The target is an HTH cro/C1-type domain-containing protein from Roseobacteraceae, possibly just one domain of it: MIDWERRRRNIKILCAAHDVNPTQVALEMDMSPNTLTKFLNSKTPRGVNQRTLALILEYFNLADEADLDTDNPLSDPKIALRRIIDNLSPEDAIILNRELQNRFTQE

The starting binder is an antibody Fv: VH: QVQLVQSGAEVRKPGASVKVSCKASGDNFLYQRISWVRQAPGQGLEWMGGIIPIFIFRNYAQAFQGRVTITANESTSTAYMELSSLRSEDTAIYYCARTMYYGGSAAYWGAGTLVTVSS VL: DIQMTQSPSTLSASIGDRVTITCRASEGVSDYLAWYQQKPGKAPKLLIYKASKRASGAPSRFSGSGSGTDFTLTISSLQPDDFATYYCQQLYHSPKTFGGGTKLEIK

Co-folded model of the target and the binder:
């Protein structure tokens, strides 16, 4: 059984962490702001359609909907590390990769 | 809700060192990016450096010529910036910021720590 | 280091005016560009990231544009709360340099 209340909570957490509101997410993904805001503010256990869910996953760079079933998406290692990497500048990524390679060769 | 609490104002003489702390509230400290930005009286913003704790990834502005050291203590969710060999030109407000956005844009800022360097 | 040249350094405008502030990078920074607002005695506030995306809490009258070396911040209809100093910051290369600032004053 899908826990849509947990998924709603986690999407709100991701919005706050990305410093965006649901209207901004909806407009960027070319969906109706009403669709997303009604889902997020819903008091029913009802979910959201598959197309809207896929757009939400794409916006937050999540691998699949199961990433939304975590207890805390900000501390989930897979989600948290993906967010760090996605937000590195190209220069930051080159430097980090070089430093990690150096640590491996130094033991 | 993210809060960054910085240590109090400091007065130092030239040649001394200062260490400013920045305690982050909430969970996930290891996965954050904390940057340090200073602002001298009447002047603009100057980026000093930052840290991503989980990778122990540090970068520094060359302008400080190795005088700045940025560290993090994961158990206390606290980042530190230490500036050594202080000069009167180092008198400024020192901000920590959580820079989780694209390239390191800073959405959450501490209130700042005034450091005064005078003889 | 990438030099960020911000102009004008001071701008006088009236409530309701359309205001444009520019930022030029000495080298290409793609869309790794942020805009901040700062009021006296306060920490900076993020308005725009990724050259054109509004941060949460930034009023819709703020918009950013540009890529590469030339960037603009536009306030479509100036409000009393908008009198502040504005900074751009490039985030492509270390050091992640700021522009010199634009002080927006009431005419």
């Amino acid at each position: 059984m899908i826990d849509w209340e947990r998924r709603r909570r986690n999407i709100k957490i991701l919005c706050a962490a990305h410093d965006v509101n649901p209207t901004q997410v909806a407009l960027e993904m070319d969906m109706s702001p009403n669709t997303l805001t009604k889902f997020l503010n819903s008091k029913t256990p009802r979910g959201v359609n598959q197309r809207t869910l896929a757009l939400i996953l794409e916006y937050f760079n999540l691998a699949d909907e199961a990433d939304l079933d975590t207890d805390n998406p900000l501390s989930d290692p897979k989600i948290a590390l993906r967010r760090i990497i996605d937000n590195l500048s190209p220069e930051d990524a080159i430097i980090l990769n070089r430093e990690l390679q150096n640590r491996f060769t130094q033991e | 809700q993210v809060q960054l609490v910085q240590s109090g104002a400091e007065v130092r003489k030239p040649g001394a060192s200062v260490k400013v702390s920045c305690k982050a509230s909430g969970d996930n400290f290891l996965y954050q990016r904390i940057s340090w930005v200073r602002q001298a009286p009447g002047q603009g913003l100057e980026w000093m450096g930052g840290i991503i704790p989980i990778f122990i990834f540090r970068n520094y502005a060359q302008a400080f010529q190795g005088r700045v050291t940025i560290t993090a203590n994961e158990s206390t969710s606290t980042a530190y910036m230490e500036l050594s060999s202080l000069r009167s030109e180092d008198t400024a407000i020192y901000y920590c910021a959580r820079t989780m956005y694209y390239g390191g844009s800073a959405a959450y800022w501490g209130a700042g720590t005034l450091v005064t360097v005078s003889s | 280091d990438i030099q960020m040249t911000q102009s004008p350094s001071t701008l006088s405008a009236s409530i309701g005016d359309r205001v444009t502030i520019t930022c030029r990078a000495s080298e290409g920074v793609s869309d790794y560009l942020a805009w901040y607002q700062q009021k006296p005695g306060k920490a900076p506030k993020l308005l725009i990231y990724k050259a054109s995306k509004r941060a949460s809490g930034a009023p819709s009258r703020f918009s950013g544009s540009g890529s590469g070396t030339d960037f603009t911040l536009t306030i479509s209809s100036l409000q009393p709360d908008d009198f502040a100093t504005y900074y751009c910051q490039q985030l492509y290369h270390s050091p992640k340099t700021f522009g010199g600032g634009t002080k927006l004053e009431i005419k």

The site is largely helical, with a hydrophobic patch formed by Leu81, Ile84, Ile95 and Leu96. Asn87, Glu91 and Asp92 offer polar partners, as do His18 and Asp19 from earlier in the chain. Antibody residues are marked HC (heavy chain) or LC (light chain) and numbered sequentially along each; unmarked residues belong to the target. All structures and binding effects here are computed estimates that experiments would have to confirm. Each mutant is built on, and compared with, the incumbent, the best design so far.

What does HC Y31S + F57M do? HC Tyr31 lies against Ala80, Leu81 and Ile84, and HC Phe57 against Ile95 and Leu96. The result is a predicted loss, so the starting design stays. The methionine keeps both partners and adds Asp92, but the serine reaches only Ala80. Uncovering part of the hydrophobic patch is a plausible cause, though either substitution could contribute.

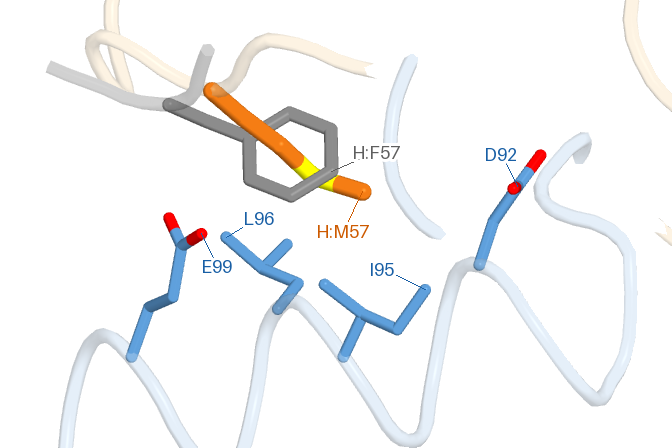
HC F57M beside Asp92, Ile95, Leu96 and Glu99, with the old side chain gray, the new one orange and target residues blue. The close-ups each come from a single predicted structure, whose polar contacts are dashed; the text goes by what most predictions agree on, which may be fewer bonds.

How about HC R33Y + I54V with LC R54L + H93S? HC Arg33 forms a salt bridge with Asp92, HC Ile54 touches Leu81, LC Arg54 grazes Gln24, and LC His93 hydrogen-bonds to Glu91. Predicted binding is about level, and the incumbent stays. The salt bridge and the histidine's bond disappear, while the valine still meets Leu81. A new hydrogen bond from HC Asn59 to Asp92 may compensate.

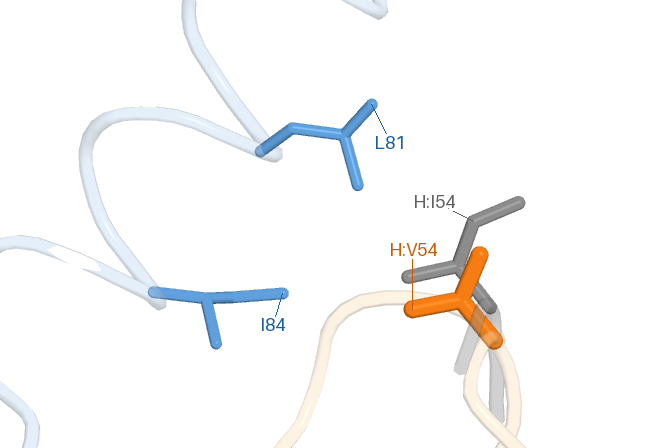
HC I54V with Leu81 and Ile84.

What happens with HC I54V + Y102N? HC Ile54 rests on Leu81, and HC Tyr102 bonds to Asn87 through its backbone. This is a predicted gain, and the mutant becomes the incumbent. Both contacts persist, HC Phe57 picks up Glu99, and a backbone bond to Asn87 shifts from HC Met100 to HC Tyr101. CDR-H3 may sit more comfortably, but the contacts single out neither substitution.

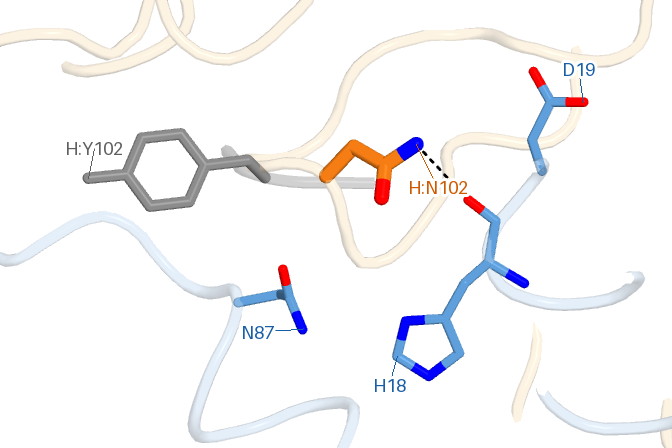
HC Y102N with His18, Asp19 and Asn87.

Next, what of HC I52M + F55L + A107E with LC Y92L? HC Ile52 touches Ile84, while HC Phe55 covers Leu81, Ile84, Leu96 and Leu100 and bonds to Arg103 through its backbone. HC Ala107 skims Asp19, and LC Tyr92 lines Ser89, Pro90 and Glu91. A large predicted loss rules this mutant out. It has no reliable modelled placement, so disturbed packing and repulsion between the new glutamate and Asp19 are only guesses.

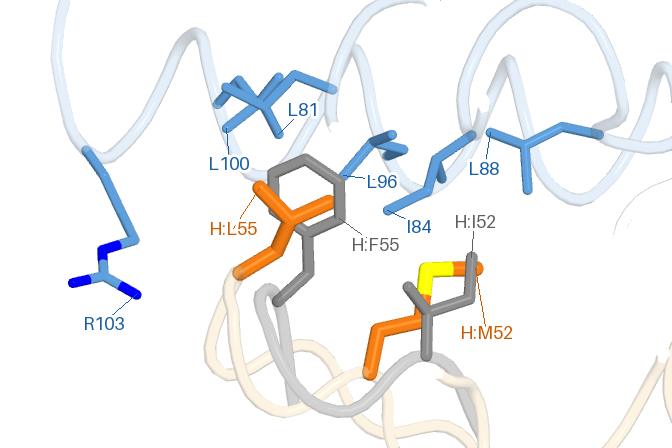
HC F55L + I52M with Leu81, Ile84, Leu96 and Leu100.

Where does HC R33I + N102Y with LC R54L + H93Y lead? The old residues supply the Asp92 salt bridge, a backbone bond to Asn87, a faint touch on Gln24 and a hydrogen bond to Glu91, respectively. The prediction hardly moves, and the incumbent holds. The salt bridge and both bonds go, although LC Tyr93 still leans on Glu91. Such polar links may be worth little overall because water competes for the same groups.

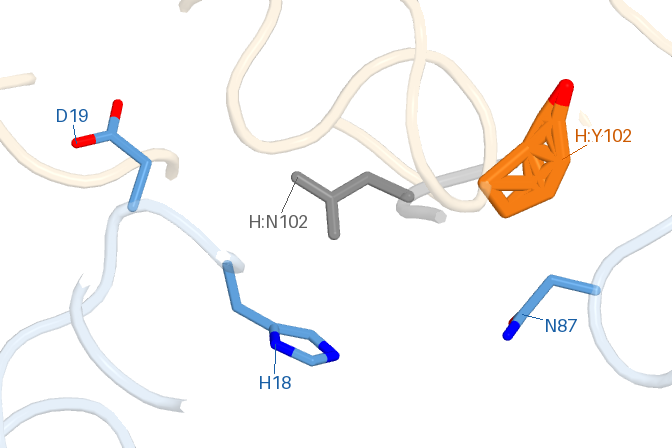
HC N102Y with His18, Asp19 and Asn87.

What comes of HC G103S with LC A55R? HC Gly103 makes a backbone bond to Asn87, and LC Ala55 only brushes Gln24. The pair brings a predicted gain and takes over as incumbent. The serine gives up that bond and the arginine just reaches Asp19, while HC Met100 gains contact with Asp19 and HC Tyr101 with Leu74. A positive charge near Asp19 could help, as could a resettled CDR-H3.

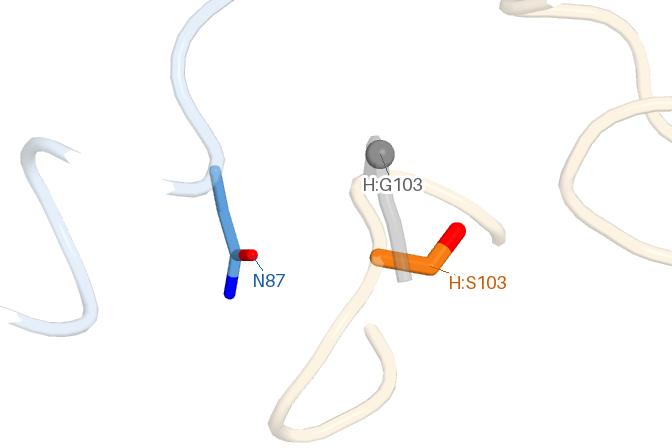
HC G103S beside Asn87.

How does HC I52L with LC Y92W fare? HC Ile52 sits against Ile84, and LC Tyr92 lies along Ser89 and Pro90, its backbone bonded to Ser89. The predicted loss is large, and the mutant is dropped. No trustworthy binding arrangement emerges. Both heavy losses so far alter these two positions, suggesting that at least one needs a precise shape, even when the replacement is chemically similar.

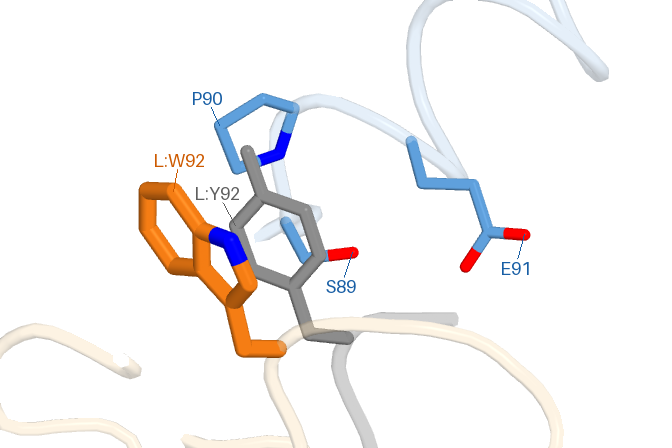
LC Y92W with Ser89, Pro90 and Glu91.

And HC F55M + F57L + N59P with LC Y32R? The two phenylalanines together cover Leu81, Ile84, Ile95 and Leu96, HC Asn59 grazes Asp92, and LC Tyr32 rests against Ser89 and Pro90. This mutant is discarded with a large predicted loss. Its position on the target is too uncertain to read contacts from. Removing three aromatic rings could strip away much of the packing, and proline could distort the backbone.

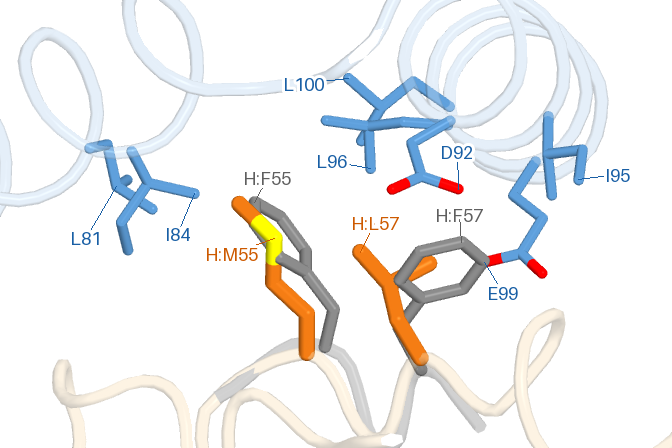
HC F55M + F57L with Leu81, Ile84, Ile95 and Leu96.

What about HC N28G + L30I + Q32Y + G104S? HC Asn28 touches Ser75, and the other three have no lasting contact with the target. A predicted gain makes this the new incumbent. HC Tyr32 now lies against Arg83, and HC Ser104 hydrogen-bonds to the backbone of Asn87; the glycine skims Leu74 and the isoleucine stays clear. Aromatic rings pair well with arginine, so recruiting two idle positions may explain the gain, though no substitution is tested alone.

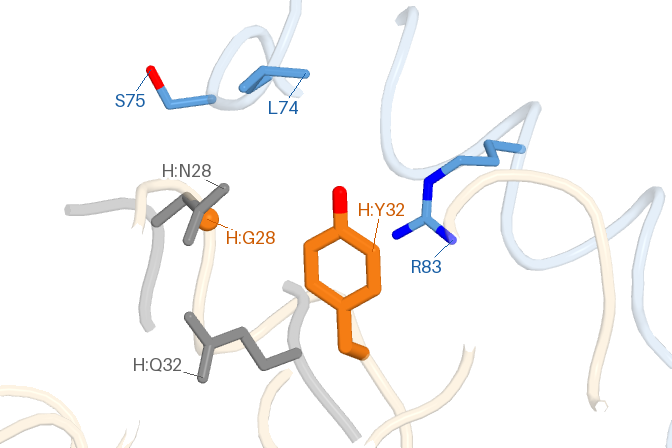
HC N28G + Q32Y with Leu74, Ser75 and Arg83.

What is the effect of HC I56D with LC H93S? HC Ile56 bonds to Arg103 through its backbone, and LC His93 hydrogen-bonds to Glu91. Predicted binding is essentially unchanged, leaving the incumbent in place. The aspartate keeps the backbone bond, which needs no particular side chain, but forms no salt bridge. The serine still touches Glu91, though hydrogen bonds to it from LC positions 93 and 94 are gone.

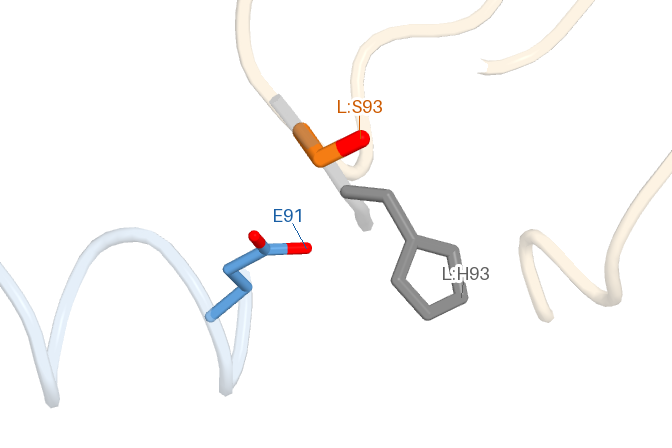
LC H93S beside Glu91.

What follows from HC Y31W + F57G? HC Tyr31 spans Ser75, Ala80, Leu81 and Ile84, with a backbone bond to Arg83, and HC Phe57 covers Ile95 and Leu96. The mutant suffers a large predicted loss and is set aside. Tryptophan retains most of the tyrosine's contacts, trading Ser75 for Pro77. Glycine retains none of the phenylalanine's, and HC Ile56 loses its bond to Arg103. The missing ring is the likelier culprit, since glycine both bares hydrophobic surface and loosens a loop.

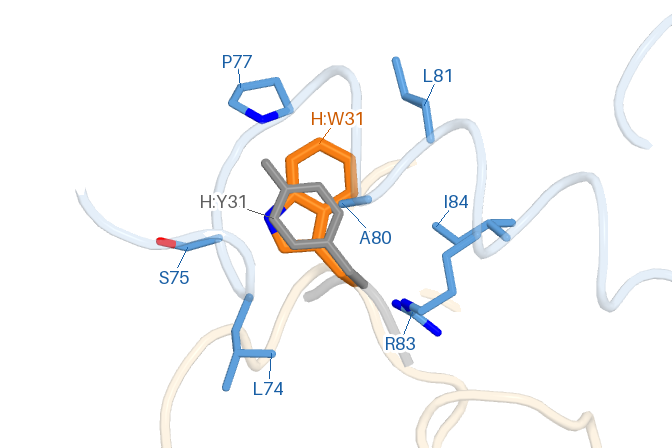
HC Y31W with Ser75, Pro77, Ala80, Leu81, Arg83 and Ile84.

How does HC R58T with LC H93S compare? HC Arg58 only grazes Glu99, while LC His93 bonds to Glu91. It is a predicted draw, so the incumbent remains. The threonine is out of contact, and the same two hydrogen bonds to Glu91 disappear again. They appear to be dispensable.

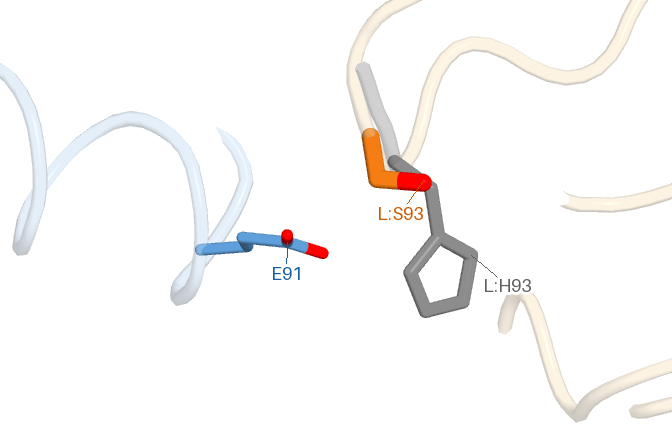
LC H93S next to Glu91.

What does HC R58L with LC R55Y bring? HC Arg58 skims Glu99, and in this incumbent LC Arg55 forms a salt bridge with Asp19. Neither a gain nor a loss is predicted, and the substitutions are not kept. The leucine makes no lasting contact, while the tyrosine hydrogen-bonds to Asp19. A neutral donor seems able to stand in for the charge.

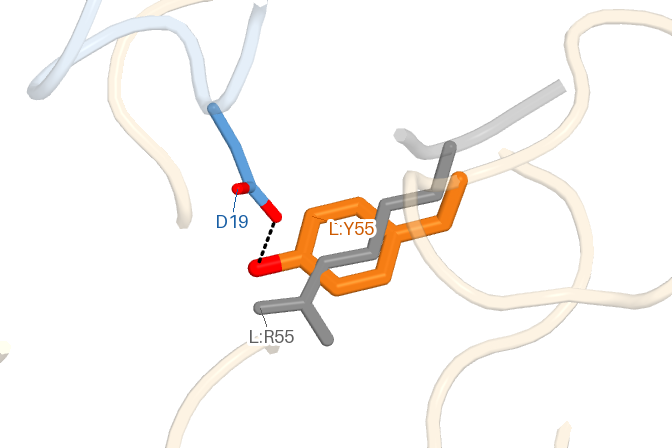
LC R55Y beside Asp19.

Now, what of HC N102Y + S103G with LC R55Q + H93Y? HC Asn102 touches His18, HC Ser103 brushes Asn87, LC Arg55 pairs with Asp19, and LC His93 bonds to Glu91. The prediction comes out about even, and the incumbent stands. HC Tyr102 reaches His18, Arg83 and Asp86, and the glycine restores a backbone bond to Asn87. These may offset the lost salt bridge and several lost hydrogen bonds, including that of HC Ser104.

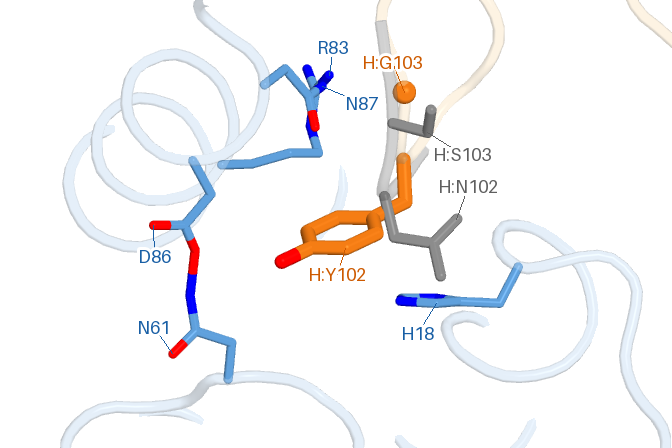
HC N102Y + S103G with His18, Arg83, Asp86 and Asn87.

How about HC N102G with LC P95S? HC Asn102 lies against His18, and LC Pro95 has no stable contact. Predicted binding stays much the same, as does the incumbent. The glycine only skims His18 and Asn87, the serine stays clear, and HC Ser104 and HC Tyr108 lose their hydrogen bonds. With glycine, asparagine and tyrosine all accommodated, HC position 102 looks permissive.

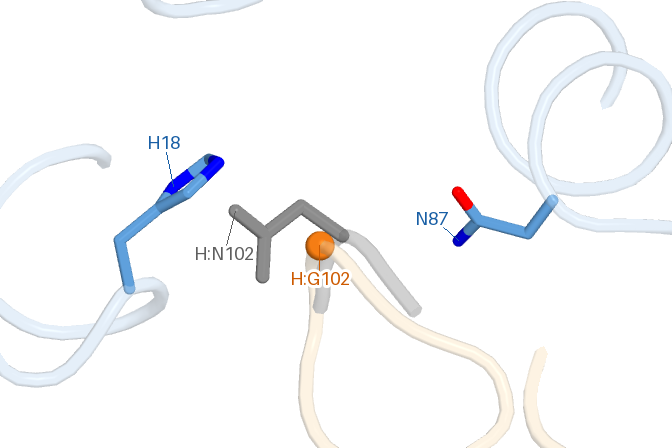
HC N102G with His18 and Asn87.

What happens with HC F55L + Y108F? HC Phe55 covers Leu81, Ile84 and Leu96 and bonds to Arg103 through its backbone; HC Tyr108 hydrogen-bonds to Asp19. No real change is predicted, so the incumbent continues. The leucine keeps only Leu96 and the backbone bond, and HC Phe108, lacking a hydroxyl, lets go of Asp19. The contacts do not explain this tolerance, but it suggests HC F55L was not the sole cause of the earlier large loss.

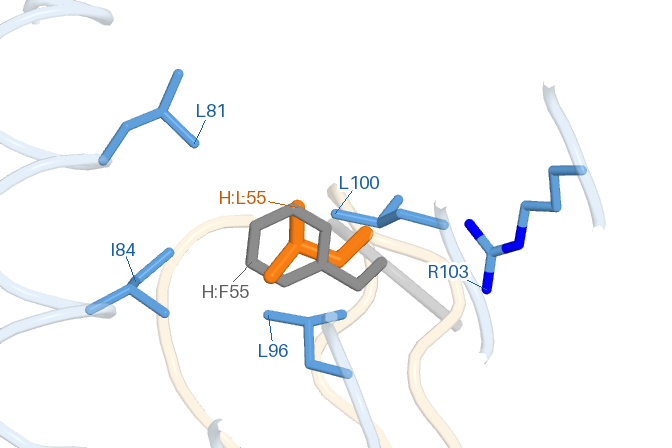
HC F55L with Leu81, Ile84, Leu96, Leu100 and Arg103.

And where does HC I56L + R58L land? HC Ile56 makes its backbone bond to Arg103, and HC Arg58 lightly touches Glu99. The mutant ties with the incumbent in predicted binding and is not adopted. Both contacts survive, consistent with neither side chain doing much at the interface.

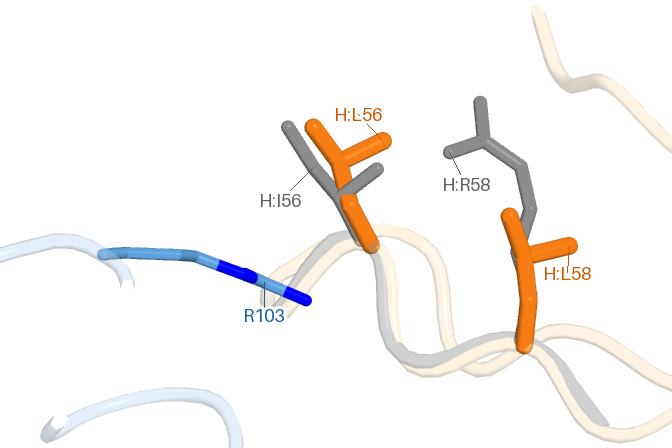
HC I56L + R58L near Arg103.

The best design overall carries HC N28G + L30I + Q32Y + I54V + Y102N + G103S + G104S with LC A55R. It shows a large predicted gain over the start, with a confidently modelled interface.

Its sequence is: VH: QVQLVQSGAEVRKPGASVKVSCKASGDGFIYYRISWVRQAPGQGLEWMGGIIPVFIFRNYAQAFQGRVTITANESTSTAYMELSSLRSEDTAIYYCARTMYNSSSAAYWGAGTLVTVSS VL: DIQMTQSPSTLSASIGDRVTITCRASEGVSDYLAWYQQKPGKAPKLLIYKASKRRSGAPSRFSGSGSGTDFTLTISSLQPDDFATYYCQQLYHSPKTFGGGTKLEIK

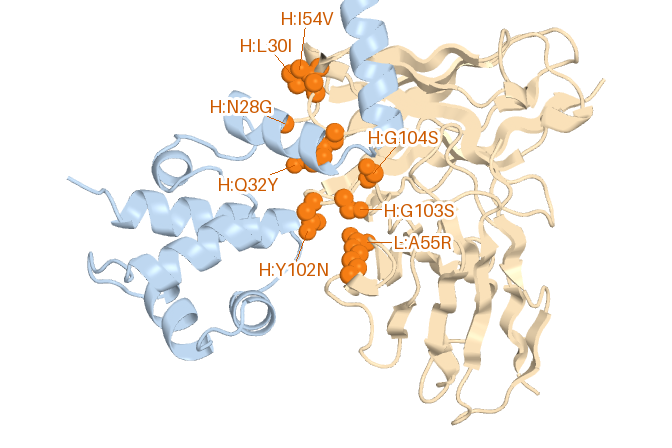
The whole final complex, with the target pale blue, the binder pale orange and side chains that differ from the start as orange spheres.

So what does this target want? The predictions favor hydrophobic cover for its helical patch: an aromatic at HC 31 over Ala80, Leu81 and Ile84, isoleucine at HC 52 against Ile84, and phenylalanine at HC 57 over Ile95 and Leu96. HC 55 joins in with phenylalanine but can accept leucine. Tyrosines at LC 32 and LC 92 line Ser89 and Pro90, and HC Tyr101, never varied, reaches from His18 to Arg83. The favored additions include tyrosine at HC 32 against Arg83, serine at HC 104 by Asn87 and arginine at LC 55 near Asp19, though each arrived with other substitutions and the last two contacts can be given up.

Polar links to Asp19, Glu91 and Asp92 look negotiable, and HC 33, 56, 58 and 102 and LC 93 accept varied side chains. What the predictions discourage is shrinking HC 31 or HC 57, changing HC Ile52 and LC Tyr92 together, or removing several aromatic contacts at once.